Researcher: The target is an Fe2OG dioxygenase domain-containing protein from Nostoc sphaeroides: MELGFVKKRIEKFVDIKFNSVLANLYRDGSDSNGWHSDNEKELGENPIIASLSLGASRKFKLRNNRNGENIDLILENGSLLIMAGSTQTYWKHTVPKTRQNVSPRINLTYRVVNNLNP

The starting binder is a nanobody, numbered sequentially along its chain: QVQLQESGGGLVQAGGSLRLSCTVSGRDSDVLAMGWFRQAAGKGREFVAAMLRIGGRTYHTDSVKGRFTISKDSAKNTMYLQMNSLKPEDTAVYYCAHSLFMGVNPERIPWNNWGQGTQVTVSS

Where does it sit?

Modeller: On a largely hydrophobic surface. Its CDR3 covers target strand residues including Ile71, Leu81 and Ile82, CDR2 meets helical Phe13 and Val14, and CDR1 reaches the loop around Ser86. All structures and outcomes here are model predictions, plausible but unconfirmed by experiment.

Researcher: The first step is Y59M/F101K. Tyr59 in CDR2 grazes the target's Phe13, while Phe101 in CDR3 nestles among its Leu62, Ile71, Leu81 and Met83.

Modeller: Predicted affinity decreases sharply, and the model cannot place the binder reliably. Burying a charged lysine in that greasy pocket is probably costly, though Met59 may contribute.

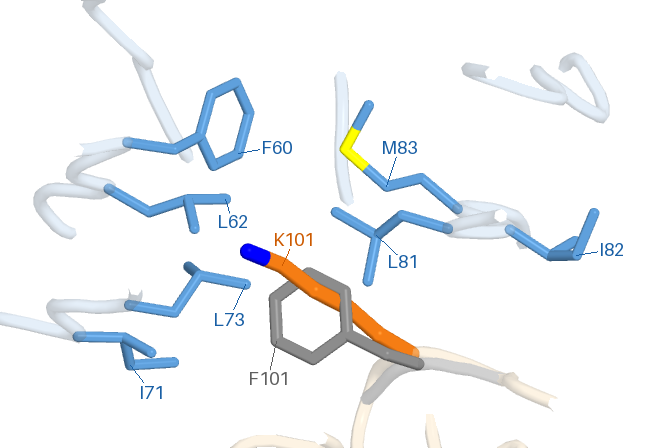
F101K overlaid on the earlier pose near target Leu62, Ile71, Leu81 and Met83, with the old side chain gray, the new one orange and target residues blue. Each close-up shows one of several predicted models, with close polar atoms joined by dashes; the discussion ignores those that don't recur across predictions.

Researcher: What about L32R/L52V/V104E? Leu32 in CDR1 lies against target Ile82, Met83 and Ala84; Leu52 and Val104 both touch target Phe13.

Modeller: This is predicted to be strongly deleterious, again without a dependable docking. Two new charges on hydrophobic surface are plausible culprits, but the replacements cannot be separated.

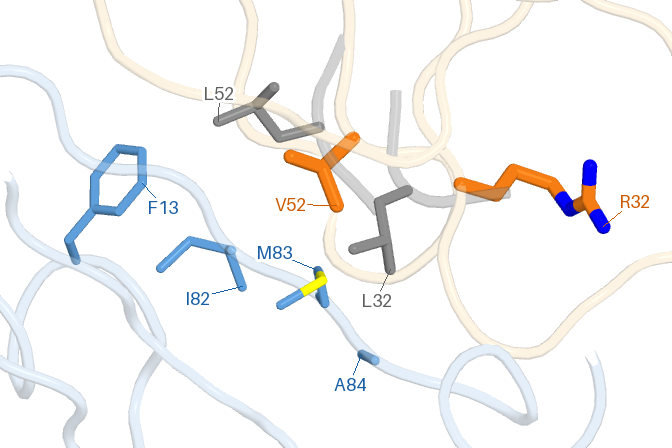
L32R and L52V overlaid on the earlier pose, with target Phe13, Ile82, Met83 and Ala84.

Researcher: And I54V? Ile54 in CDR2 rests on the target's Val14.

Modeller: It is a poorer predicted binder. Val54 contacts target Asp15 instead, and the binder's Asp30 loses a hydrogen bond to target Ser86. Those changes may outweigh new CDR3 contacts with target Ala84 and Thr87.

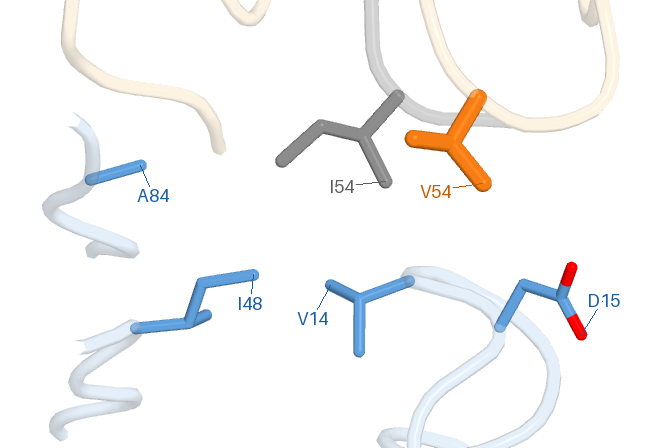
I54V beside target Val14, Asp15 and Ile48.

Researcher: Next is G103A/R108Y, in CDR3. Gly103 brushes target Phe13 and Leu80, and Arg108 forms a salt bridge with target Glu76.

Modeller: Predicted affinity decreases. Ala103 adds little contact and Tyr108 finds no stable partner, so the missing charge pair is a likely cause.

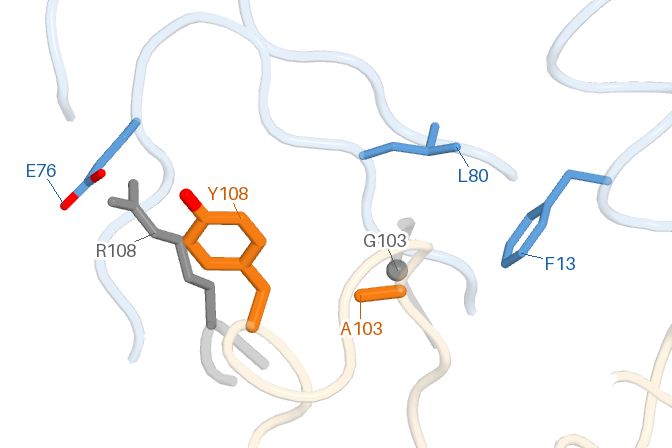
G103A and R108Y with target Phe13, Glu76 and Leu80.

Researcher: Take D30A/F101Y/G103R. Asp30 in CDR1 hydrogen-bonds to target Ser86, Phe101 fills its pocket, and Gly103 makes only glancing contact.

Modeller: The result is a far poorer predicted binder, with an uncertain placement. Alanine cannot make aspartate's side-chain hydrogen bonds, tyrosine brings a hydroxyl to nonpolar surroundings, and arginine adds bulk. Any could be responsible.

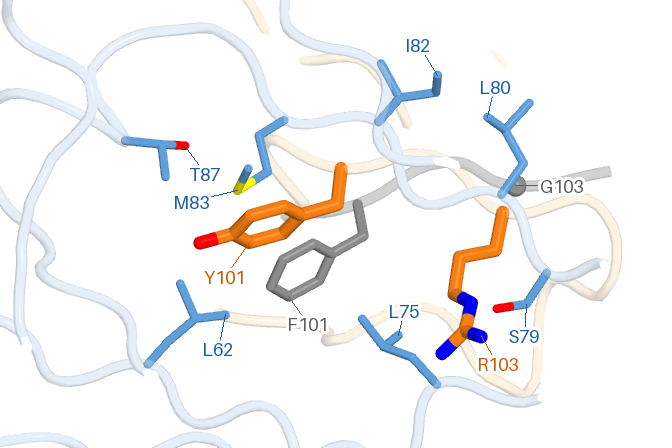
F101Y and G103R near target Leu62, Leu80, Ile82 and Met83.

Researcher: How does D30T/G103S fare, again changing the aspartate at target Ser86 and the glycine near target Leu80?

Modeller: It is predicted to be deleterious. Ser103 hydrogen-bonds to the backbone of target Leu80, but Thr30 leaves Ser86 for Ala84. The binder shifts, and its Leu100 and Phe101 lose target Trp91 and Ile71 respectively, which may explain the decline.

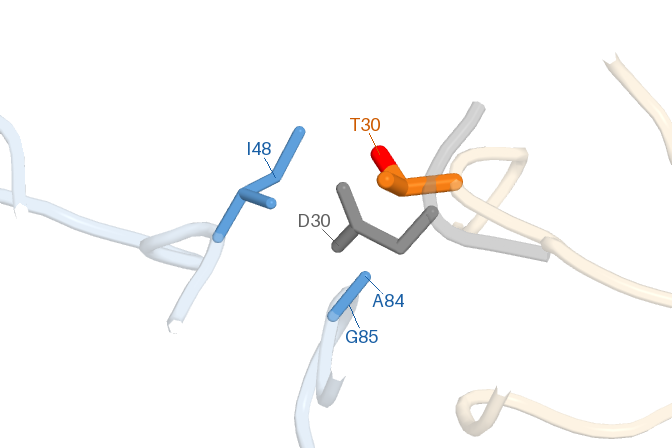
D30T near target Ala84 and Gly85, with the old binder overlaid on the new pose.

Researcher: Then M102Q/G103R. Met102 touches target Phe13 and Ile82 and pairs its backbone with Ile82; Gly103 skims Phe13 and Leu80.

Modeller: Predicted affinity increases, making this the incumbent, the best design so far, on which subsequent steps build. Gln102 keeps the backbone pairing, while Arg103 lies against target Leu81 and forms a salt bridge with Glu76. The binder's Leu100 also gains a backbone bond to target Ala84. Arginine's reach probably helps, but neither replacement is isolated.

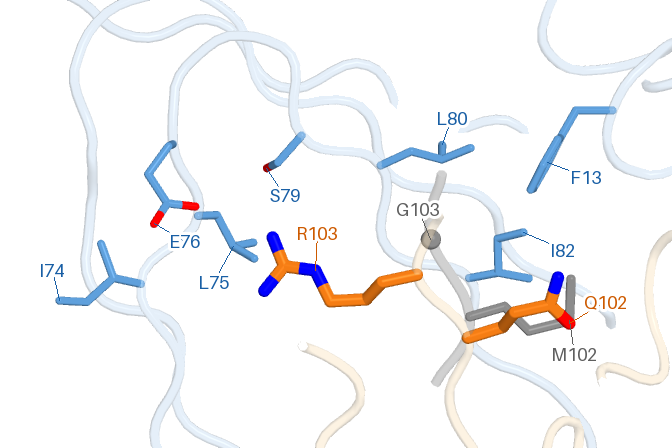
M102Q and G103R with target Phe13, Glu76, Leu80 and Ile82.

Researcher: What of L100F? Leu100 has that bond to target Ala84 and leans on target Trp91.

Modeller: It is predicted to be neutral, so the incumbent stays. Phe100 still meets Trp91, as Phe101 now does, but the Ala84 bond disappears. Gain and loss may cancel.

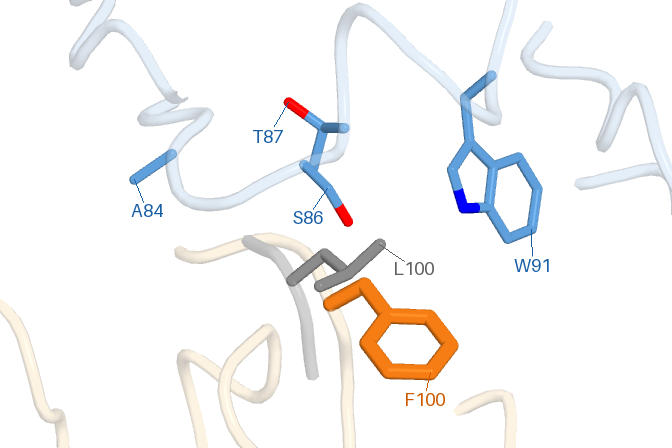
L100F beside target Ala84, Thr87 and Trp91.

Researcher: Consider I54V/L100I/V104P. Ile54 now touches target Val14 and Ile82, Leu100 meets Ala84 and Trp91, and Val104 sits on Phe13.

Modeller: Together they are predicted to be beneficial and are carried forward. Val54 contacts target Val14 and Ile48, Ile100 spans Ile71 and Trp91, and Pro104 covers Phe13 and Leu80. In CDR1, Arg27 reaches target Tyr90 and Ser29 bonds to target Ser86, although Arg103 loses its salt bridge. Broader hydrophobic packing and a proline-stiffened loop could explain the gain. I54V alone was unfavorable earlier, so it may depend on its companions or simply be carried by them.

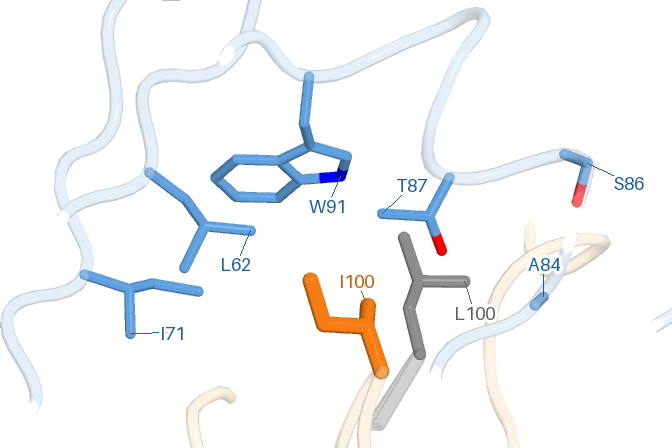
L100I among target Leu62, Ile71, Thr87 and Trp91.

Researcher: And R57N/R103T? Arg57 in CDR2 lies against target Phe13, and Arg103 against target Leu81.

Modeller: That gives a poorer predicted binder. Asn57 has no lasting contact, Thr103 hardly reaches the target, and the binder's Leu52 comes off Phe13. Both new side chains seem too short to reproduce arginine's packing.

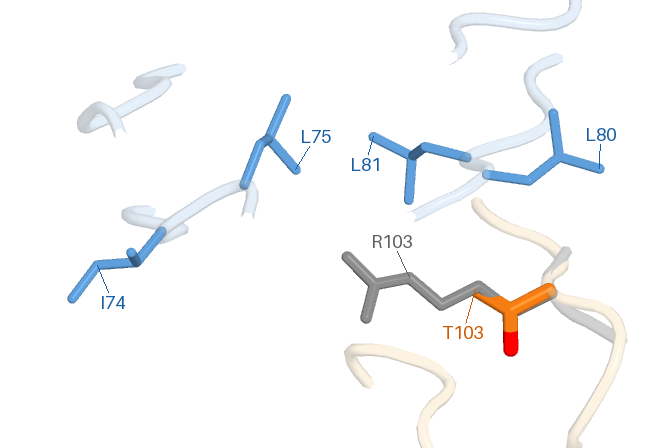
R103T near target Ile74, Leu75, Leu80 and Leu81.

Researcher: Suppose the step is R103T/P104V, changing the arginine on target Leu81 and the proline on Phe13 and Leu80.

Modeller: Predicted affinity decreases. Thr103 makes only faint contact, Val104 keeps Phe13 but not Leu80, and Arg108 loses its salt bridge to target Glu76. The loop may be less well seated, though the blame cannot be divided.

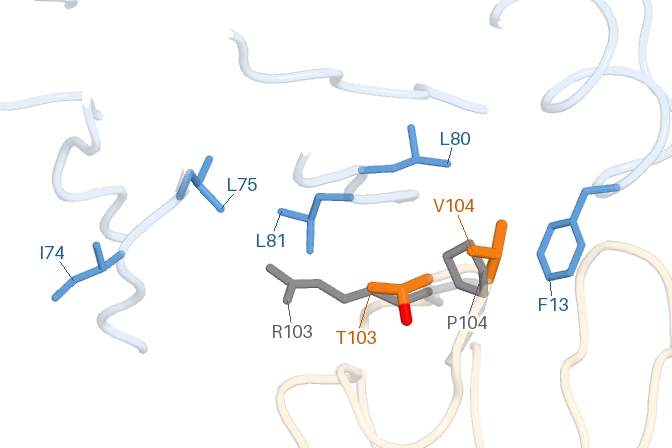
R103T and P104V with target Phe13, Leu80 and Leu81.

Researcher: What about I100F, where Ile100 touches target Ile71 and Trp91?

Modeller: The replacement is predicted to be strongly deleterious. Phe100 retains only Trp91, and the binder's Asp30 trades its hydrogen bond with Trp91 for bonds to target Ser86. Phenylalanine was neutral against leucine earlier, so the loss probably reflects isoleucine's particular fit in this revised loop.

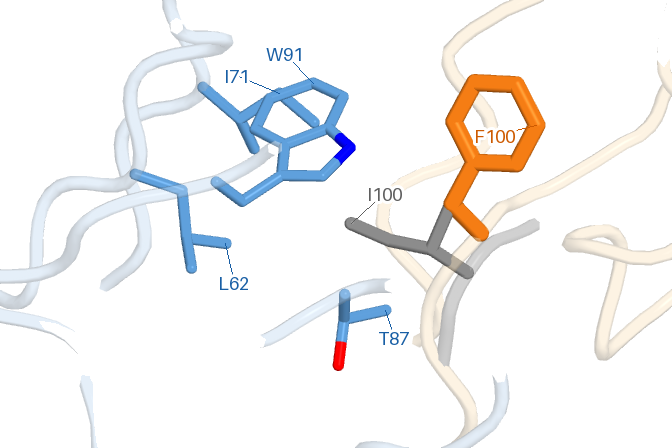
I100F among target Leu62, Ile71, Thr87 and Trp91.

Researcher: Now S29D. Ser29 hydrogen-bonds to target Ser86 through the backbone.

Modeller: This is a better predicted binder and becomes the incumbent. Asp29 has both backbone pairing and a further hydrogen bond with Ser86, and the binder's Arg27 gains a hydrogen bond to target Tyr90. Aspartate is a good acceptor and probably secures CDR1 at this polar edge.

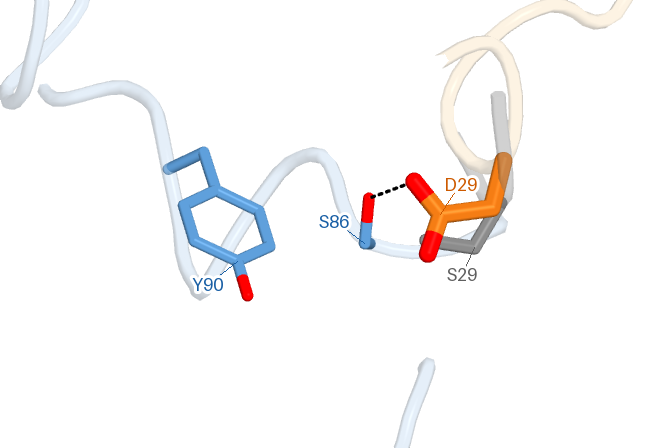
S29D beside target Ser86 and Tyr90.

Researcher: How about F101Y alone? Phe101 is now surrounded by target Leu62, Ile71, Leu73, Leu81 and Met83.

Modeller: Predicted affinity decreases steeply. Tyr101 touches the same residues, but Arg27 loses target Tyr90 and Asp29 its backbone pairing with target Ser86. The pocket probably cannot satisfy a buried hydroxyl, and accommodating it may disturb CDR1.

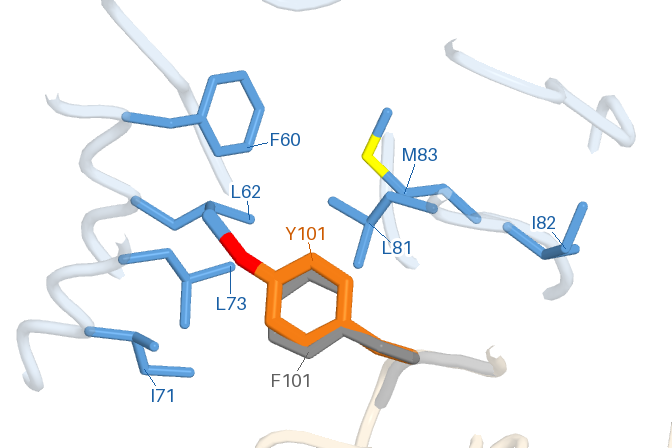
F101Y amid target Leu62, Ile71, Leu73, Leu81 and Met83.

Researcher: And L52F, where Leu52 rests on target Phe13?

Modeller: Predicted affinity is essentially unchanged, and the incumbent stands. Phe52 keeps that contact, so either hydrophobic side chain seems adequate. CDR1 rearranges, with Asp28 and Asp29 taking over from Arg27 at target Tyr90.

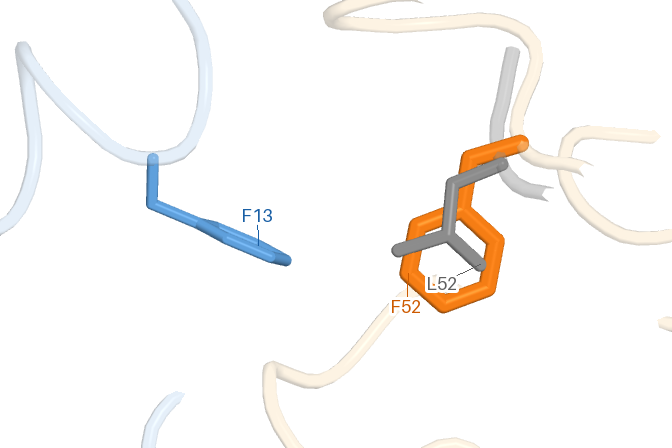
L52F next to target Phe13.

Researcher: What happens with G55I/R108K? Gly55 in CDR2 skirts target Phe13, Val14 and Asp15, and Arg108 pairs with target Glu76.

Modeller: The pair is predicted to be deleterious. Ile55 settles on Phe13 and Val14, but Lys108 holds no salt bridge, and Asp29 loses its bonds to target Ser86. Lysine may lack the reach and geometry of arginine, though added bulk at 55 could also matter.

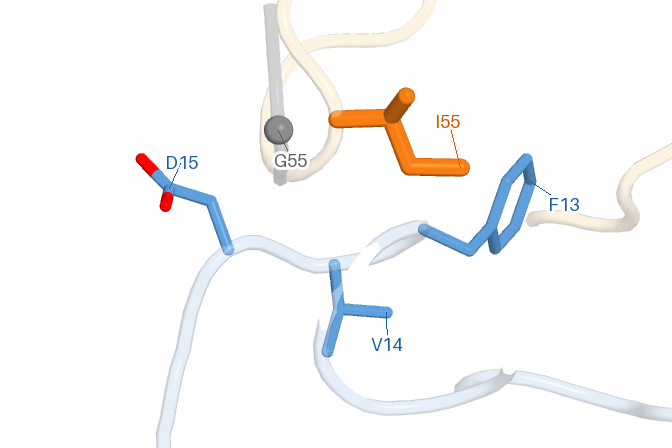
G55I beside target Phe13, Val14 and Asp15.

Researcher: Which design comes out best overall?

Modeller: The one carrying S29D/I54V/L100I/M102Q/G103R/V104P, a far better predicted binder than the start, with a confidently modelled interface: QVQLQESGGGLVQAGGSLRLSCTVSGRDDDVLAMGWFRQAAGKGREFVAAMLRVGGRTYHTDSVKGRFTISKDSAKNTMYLQMNSLKPEDTAVYYCAHSIFQRPNPERIPWNNWGQGTQVTVSS

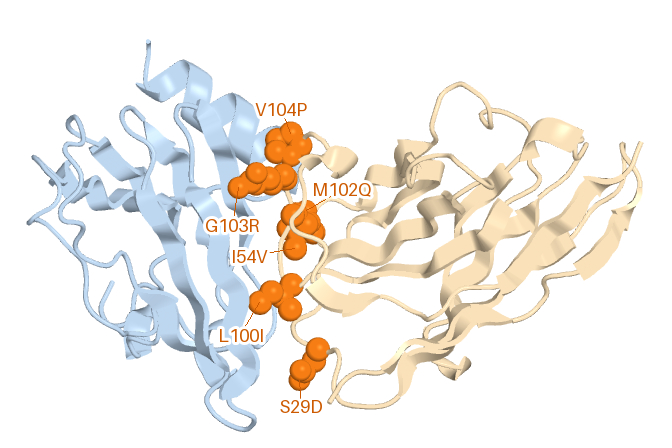
The final complex, with the target pale blue, the binder pale orange and side chains that differ from the start as orange spheres.

Researcher: So what does this target want from a binder?

Modeller: The predictions favor a hydrophobic CDR3 core: Phe101 in the target's pocket of Leu62, Ile71, Leu73, Leu81 and Met83, and Ile100 between its Ile71 and Trp91. Alongside, position 102 pairs its backbone with target Ile82, Arg103 lies along Leu81, and Pro104 covers Phe13 and Leu80, though these side chains are supported only in combination.

Around that core, they favor nonpolar residues at binder positions 32, 52 and 54, Arg57 against target Phe13, and Arg108 opposite target Glu76. The polar edge suits hydrogen-bonding groups, with the binder's Arg27, Asp29 and Asp30 meeting target Tyr90, Ser86 and Trp91 respectively.

They disfavor most clearly a hydroxyl at 101 and phenylalanine in place of Ile100. With less certainty, they also argue against charges at 32, 101 or 104, and against giving up Asp30 or the arginines at 57, 103 and 108.